The target is a sigma factor from Clostridioides difficile.

Target sequence: MDKNKMLKTLVRKAQSGDELAFNDILNVLDKEIKINASIYAKYLEGIFEKDDLIAEAQAGLWKSIMNYKIEIEYVSAYFQKVIKNNILRLVNKSKTQKFTNEILVLNK

Starting nanobody, numbered sequentially along the chain: QVQLQESGGGSVQAGGSLTLSCAASGYGFTIYMMGWFRQAPGKENEGVAAIDLNDGSTTYADSVKGRFTISRDNAKDTVYLRMNSLKPEDTAIYYCASLAIPYDTGLAPRYWGQGTQVTVSS

The two are predicted to dock like this:
Amino acid sequence: MDKNKMLKTLVRKAQSGDELAFNDILNVLDKEIKINASIYAKYLEGIFEKDDLIAEAQAGLWKSIMNYKIEIEYVSAYFQKVIKNNILRLVNKSKTQKFTNEILVLNK
Amino acid sequence: QVQLQESGGGSVQAGGSLTLSCAASGYGFTIYMMGWFRQAPGKENEGVAAIDLNDGSTTYADSVKGRFTISRDNAKDTVYLRMNSLKPEDTAIYYCASLAIPYDTGLAPRYWGQGTQVTVSS
């Protein structure tokens, strides 16, 4: 089955309040979430861990699913970008926090 | 990708002033944080000051608050560290550092300048 067509169907169900459809989307994308989290976990600074990257990606997907517009034809590619962008955003936040903490000497 | 060039270092007597500059160059990225670190002989690198280039907020080490000011040039990718009331303990190599995001939403390391020597004599 075309993954993109399957995801489009599930997104429409999730937007109509089907909680099982949201969980199905997460299951379909689980490998992509975990692969990206594993790749980028080594770049995390401070108190953040790999599970925080997974949670951030899932939260980003939730928002993207609820705001999905029918004009987005390539849903699978779109959600893969959402996953990566949310993971990278938290990695960059961790680097900003470390940068500022080194100035403030908050680690003493 | 990102190149940082410091200038403005030199020797000054205690109580004097210096202004350091850090010019960022290169393409394909957006810099979102810049700051200054310093390393005195035999000591570890320590943070001095930072500026968030998105909202302009600044951060200072306690040892330099009220004496040093970090600022940016809106027309250039340049930040400045104005150092007033300099003390011998401010003697160090001062390094510019930055955080950047490539346009392709990639990941970039922290970028460092070559350093500029500041010497404060009694």

All structures and changes in binding described here are computed predictions, not measurements.

## Variant 1

Problem: Does L99A+L107I leave the nanobody's predicted binding intact?

Solution: No, it impairs it severely, and no reliable complex emerges. In the starting design, CDR3 residue L99 rests against target K95 and F99, and L107 against target Y43 and L88. Alanine removes most of one hydrophobic side chain and isoleucine reshapes the other, so either could be responsible. The starting design remains the baseline.

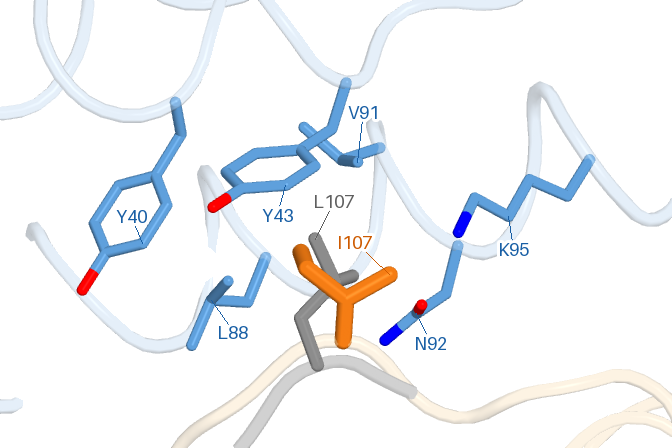
L107I near target Y43 and L88, with the old side chain gray, the new one orange and target residues blue. Throughout, dashed lines are the polar contacts of just the one model drawn; the discussion ignores those that don't recur across predictions.

## Variant 2

Problem: Could you check whether S98Y+R110S gives the target a stronger partner than the baseline?

Solution: No, a far weaker one is predicted, with no dependable pose. In CDR3, S98 only grazes target F99, while R110 lies against it and forms a salt bridge with target E102. Serine cannot replace that charge pair, and tyrosine may be too bulky at 98. Neither mutation is kept.

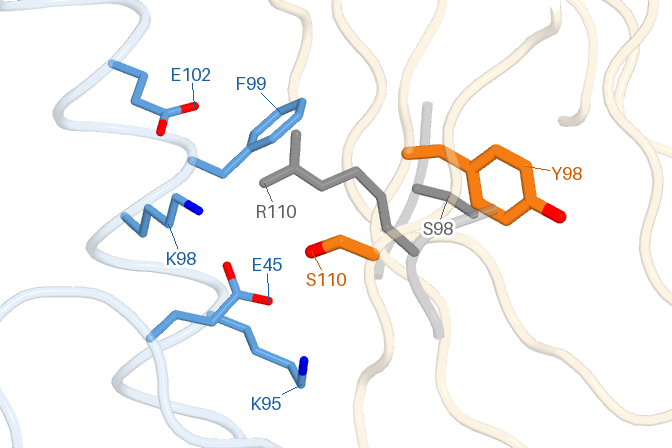
R110S and S98Y with target K95, K98, F99 and E102.

## Variant 3

Problem: Is predicted binding better after M33L+A108V, or not?

Solution: Not. It's much worse, and the binder's placement becomes uncertain. M33 in CDR1 sits against target T96 and F99, and A108 in CDR3 just brushes target K95. Both replacements are hydrophobic but branched, so shape may be the difficulty, though this pair cannot show at which position. The baseline stays.

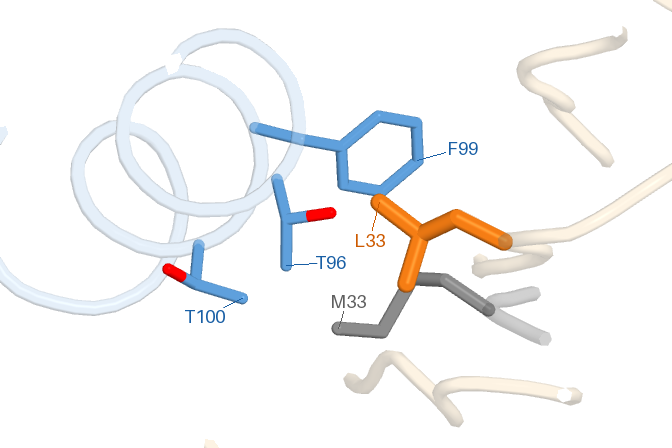
M33L beside target T96, F99 and T100.

## Variant 4

Problem: Does T105I+P109D leave predicted binding intact?

Solution: Yes, and it improves it. Neither new CDR3 residue holds a steady target contact; previously T105 skimmed target K84 and L88, and P109 had no lasting contact. The gains lie nearby: binder L99 now reaches target T96, and binder I101 and A108 settle against target N92. The loop may seat differently, though neither mutation can be credited alone. This becomes the baseline.

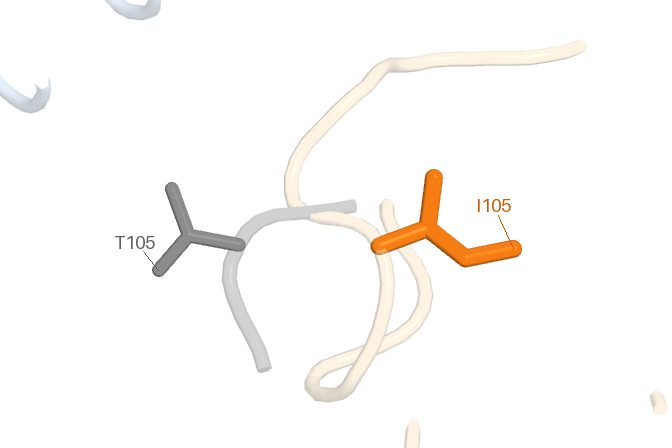
T105I, with the old binder laid onto the new pose and no target residue close enough to draw.

## Variant 5

Problem: Could you check whether G35W+G106L makes a stronger partner than the baseline?

Solution: No, a far weaker one is expected, and no credible complex forms. G35 in CDR1 lightly touches target F99, and G106 in CDR3 hydrogen-bonds through its backbone to target N92. Glycine fits tight spaces and unusual turns, so large side chains could crowd the first site or distort the second. Both glycines stay.

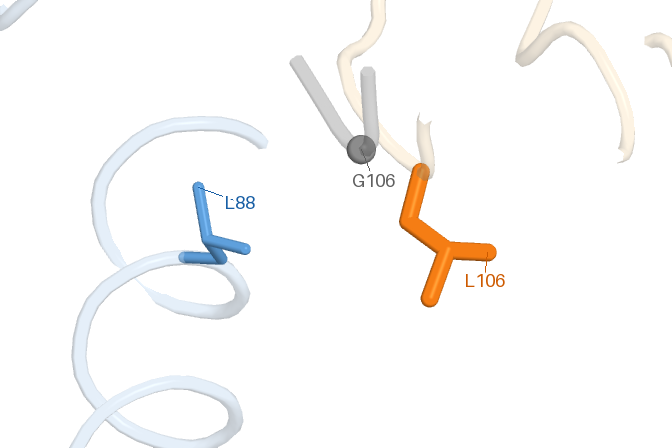
G106L near target L88, with the variant laid onto the earlier design's pose.

## Variant 6

Problem: Is predicted binding better after M33L alone, or not?

Solution: Better, yes. Leucine keeps the contact with target F99 but gives up T96, which now hydrogen-bonds to binder Y32. Binder T59, I101 and A108 lose their packing with target T100, N92 and K95, respectively. The shorter side chain may let Y32 make a bond worth more than those losses. This also casts suspicion on A108V in variant 3, although the background differed. M33L joins the baseline.

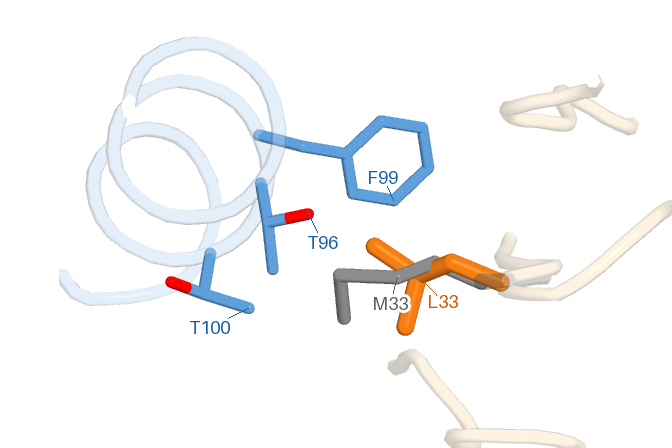
M33L with target T96, F99 and T100.

## Variant 7

Problem: Does L99I leave predicted binding intact?

Solution: No, it impairs binding. This CDR3 residue retains target T96 and F99 but trades K95 for T100 and I103. Binder I101 and A108 regain target N92 and K95, while the bond from binder Y32 to target T96 disappears, as does a contact between binder L107 and target V91. Branching nearer the backbone probably shifts the fit, so touching more residues brings no benefit. Leucine stays.

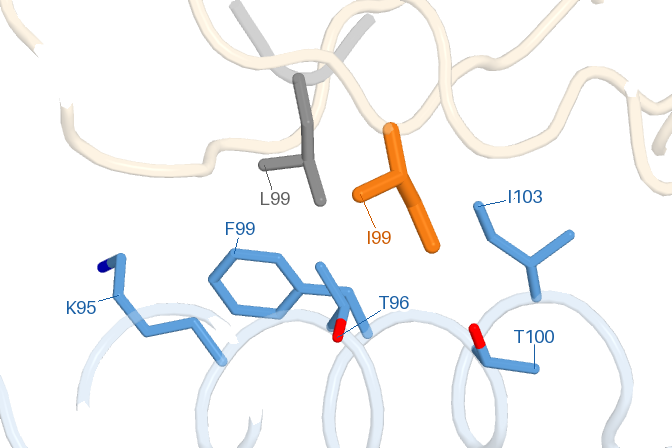
L99I among target K95, T96, F99, T100 and I103.

## Variant 8

Problem: Could you check whether L99S+A108T gives the target a stronger partner?

Solution: No, a much weaker one is predicted, without a trustworthy pose. In the baseline's CDR3, L99 covers target K95, T96 and F99, while A108 nestles against target N92 and hydrogen-bonds to it through the backbone. Small, polar serine would leave hydrophobic surface uncovered, and threonine may crowd N92. Both mutations are dropped.

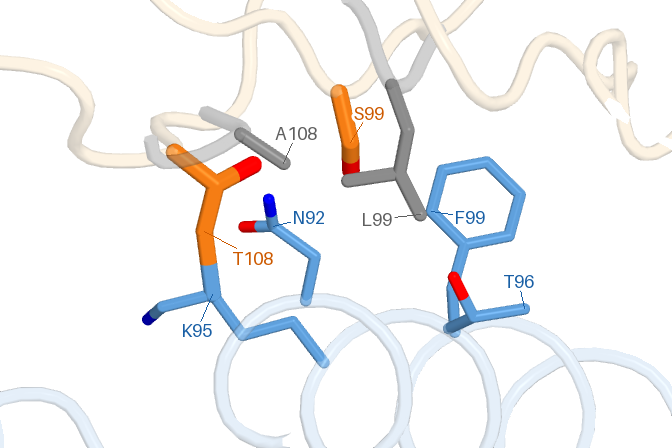
A108T and L99S with target N92, K95, T96 and F99.

## Variant 9

Problem: Is predicted binding better after P102D+Y103R, or not?

Solution: Better, yes. These CDR3 positions make no steady target contact before or after, and the only contact change is that binder L107 loses its hold on target V91. The contacts therefore don't explain the gain. Charged residues may suit an exposed stretch of loop or alter its shape. The pair enters the baseline together.

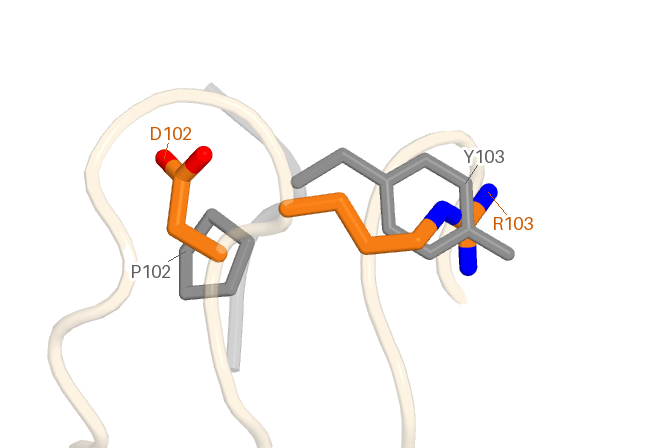
P102D and Y103R, with no target residue close enough to draw.

## Variant 10

Problem: Does L99T+A108T leave predicted binding intact?

Solution: No, it impairs it badly, leaving no convincing pose. Threonine is more polar and shorter than the leucine lying across target K95, T96 and F99, and bulkier than the alanine beside target N92. Since variant 8 also carries A108T, the two CDR3 positions still cannot be judged apart. The baseline is unchanged.

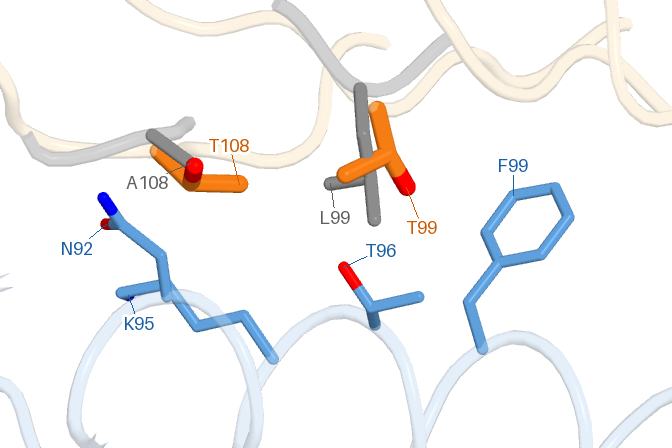
A108T and L99T with target N92, K95, T96 and F99.

## Variant 11

Problem: If you have time, could you check whether I101Q+R110E makes a stronger partner?

Solution: No, a weaker one is predicted. In CDR3, Q101 only grazes target N92, just as isoleucine does. E110 still lies against target F99, but the salt bridge to target E102 gives way to two negative charges close together. Repulsion is the likeliest cause, although I101Q may contribute. Neither mutation is kept.

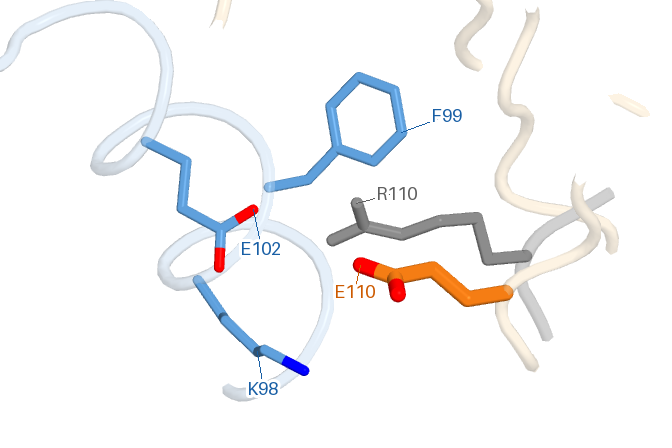
R110E near target K98, F99 and E102.

## Variant 12

Problem: Is predicted binding better after L33M+I101N, or not?

Solution: Not. It's worse. The restored CDR1 methionine touches target T96 as well as F99, and binder Y32 loses its hydrogen bond to T96. Binder F37 and A50 gain target I103, and binder T59 gains target T100, apparently without compensating. This mirrors variant 6, though N101, still just brushing target N92, may share the blame. The baseline holds.

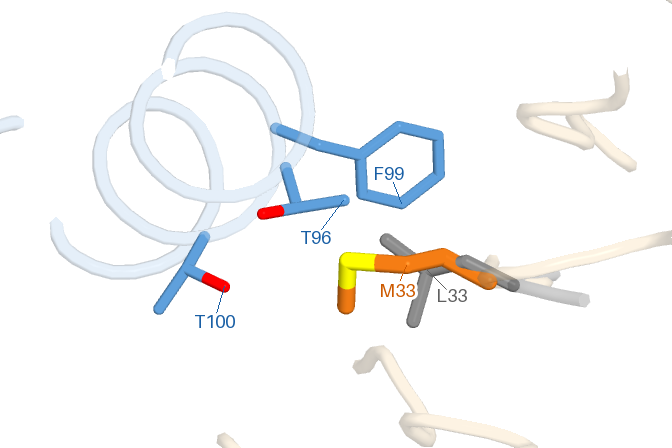
L33M beside target T96, F99 and T100.

## Variant 13

Problem: Does G35V+L107M leave predicted binding intact?

Solution: No, it impairs it greatly, and no reliable pose is found. Valine adds bulk where CDR1 glycine lies close to target F99, while flexible methionine replaces the CDR3 leucine against target Y43 and L88. Together with variant 5, this suggests little room at binder position 35, though neither variant isolates it. Both mutations are discarded.

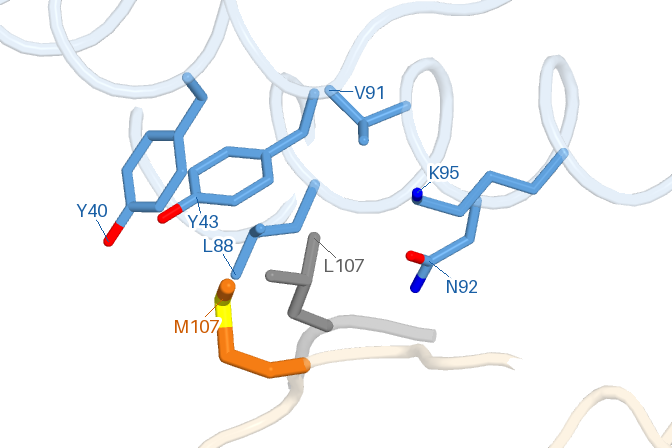
L107M near target Y43, L88 and V91, with the variant laid onto the earlier design's pose.

## Variant 14

Problem: Could you check whether T59I gives the target a stronger partner?

Solution: No, a roughly equivalent one is predicted. In CDR2, T59 rests against target I103 and L104; isoleucine keeps both and adds T100. Both side chains branch next to the backbone, which may explain the tolerance, but the extra hydrophobic surface brings no clear gain. The baseline keeps threonine.

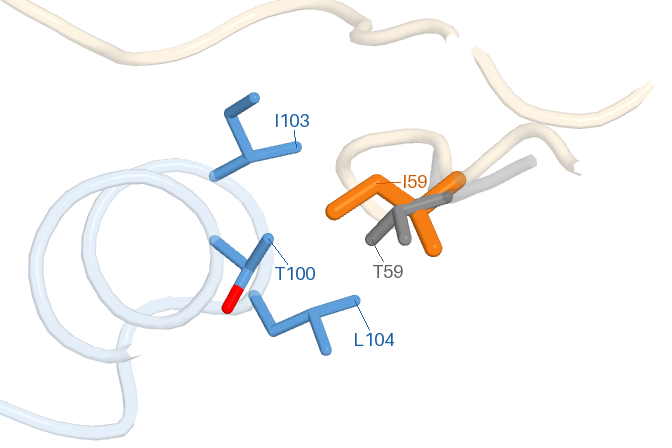
T59I with target T100, I103 and L104.

## Variant 15

Problem: Is predicted binding better after A108D, or not?

Solution: Not. It's far worse. This CDR3 residue keeps its backbone hydrogen bond and packing with target N92, and even adds contact with target K95, so the contacts alone don't explain the drop. Aspartate may pay heavily for shedding water in a snug site, and it forms no salt bridge with K95 to compensate. Alanine stays.

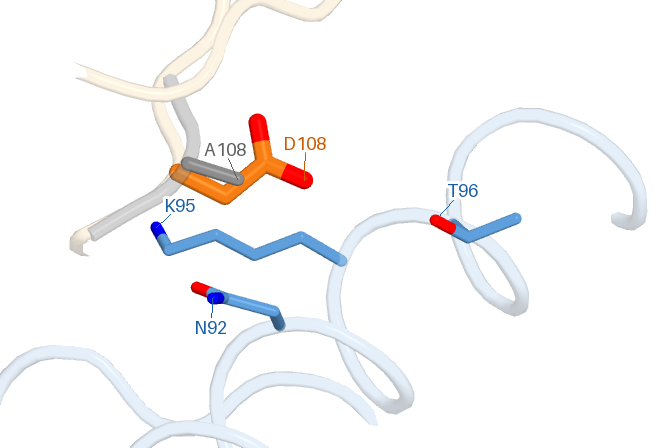
A108D beside target N92, K95 and T96.

## Variant 16

Problem: Does G106P+A108P leave predicted binding intact?

Solution: No, it impairs it severely, and the pose becomes unreliable. Both original CDR3 residues hydrogen-bond to target N92 through their backbones. Proline lacks an amide hydrogen and restricts backbone angles, so either mutation could disrupt this arrangement. The baseline stands.

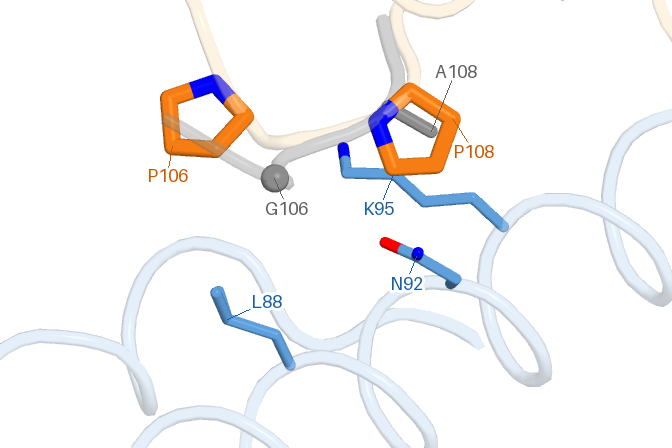
A108P and G106P with target L88, N92 and K95.

## Variant 17

Problem: Could you check whether L107I alone makes a stronger partner?

Solution: No, a comparable one is expected. The CDR3 side chain keeps target Y43 and exchanges L88 for Y40, apparently finding similar hydrophobic support. That points to L99A as the main trouble in variant 1, although the baseline has since changed. Leucine is retained.

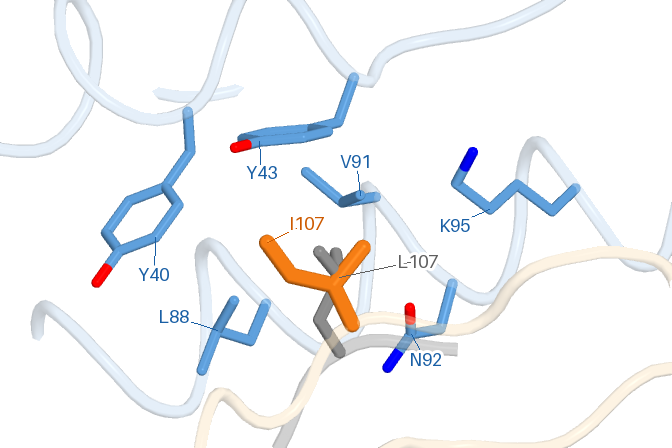
L107I among target Y40, Y43 and L88.

## Variant 18

Problem: Is predicted binding better after L33I+L99R, or not?

Solution: Not. It's much worse, with no dependable complex. Both leucines, in CDR1 and CDR3, lie against target F99. Isoleucine changes the shape of one contact, while arginine brings a long, positive side chain to a largely hydrophobic site beside target K95. Either could spoil the fit, and neither is kept.

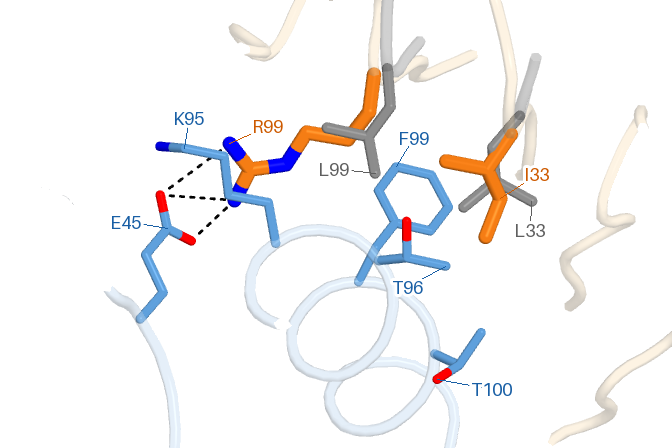
L99R and L33I with target K95, T96, F99 and T100.

## The resulting design

The overall best is variant 9, carrying M33L+P102D+Y103R+T105I+P109D. It is predicted to bind far better than the starting nanobody, with a confidently modelled interface.

Final sequence: QVQLQESGGGSVQAGGSLTLSCAASGYGFTIYLMGWFRQAPGKENEGVAAIDLNDGSTTYADSVKGRFTISRDNAKDTVYLRMNSLKPEDTAIYYCASLAIDRDIGLADRYWGQGTQVTVSS

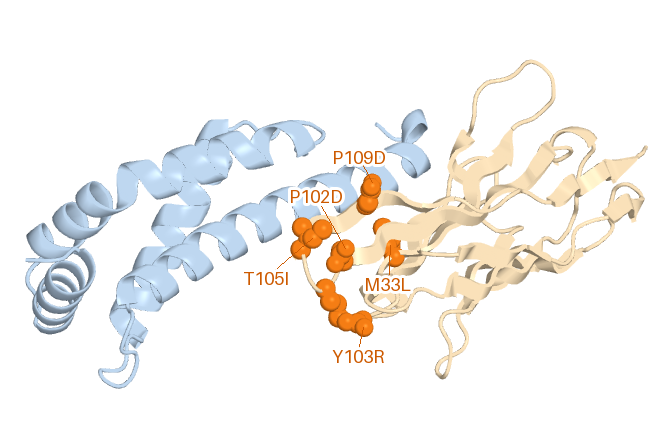
The whole final complex, with the target pale blue, the binder pale orange and side chains that differ from the start as orange spheres.

## What this target wants

The predictions favor a close hydrophobic fit around F99 on the target's helical surface, supplied by binder L33, F37, A50, A97, L99 and the stem of R110. Leucine is preferred at 99, and at 33, where it seems to let Y32 hydrogen-bond to target T96. A positive side chain at binder 110 complements target E102.

They also favor small residues at binder G106 and A108, whose backbones bond to target N92. Binder L107, against target Y43 and L88, and T59, against target I103 and L104, each tolerate isoleucine. Further gains come from CDR3 positions without steady target contact.

The predictions argue against aspartate at binder 108 and, from paired mutations only, against bulk at 35, 106 or 108, proline at 106 or 108, small or polar residues at 99, and negative charge at 110. Extra contacts alone do not reliably improve predicted binding.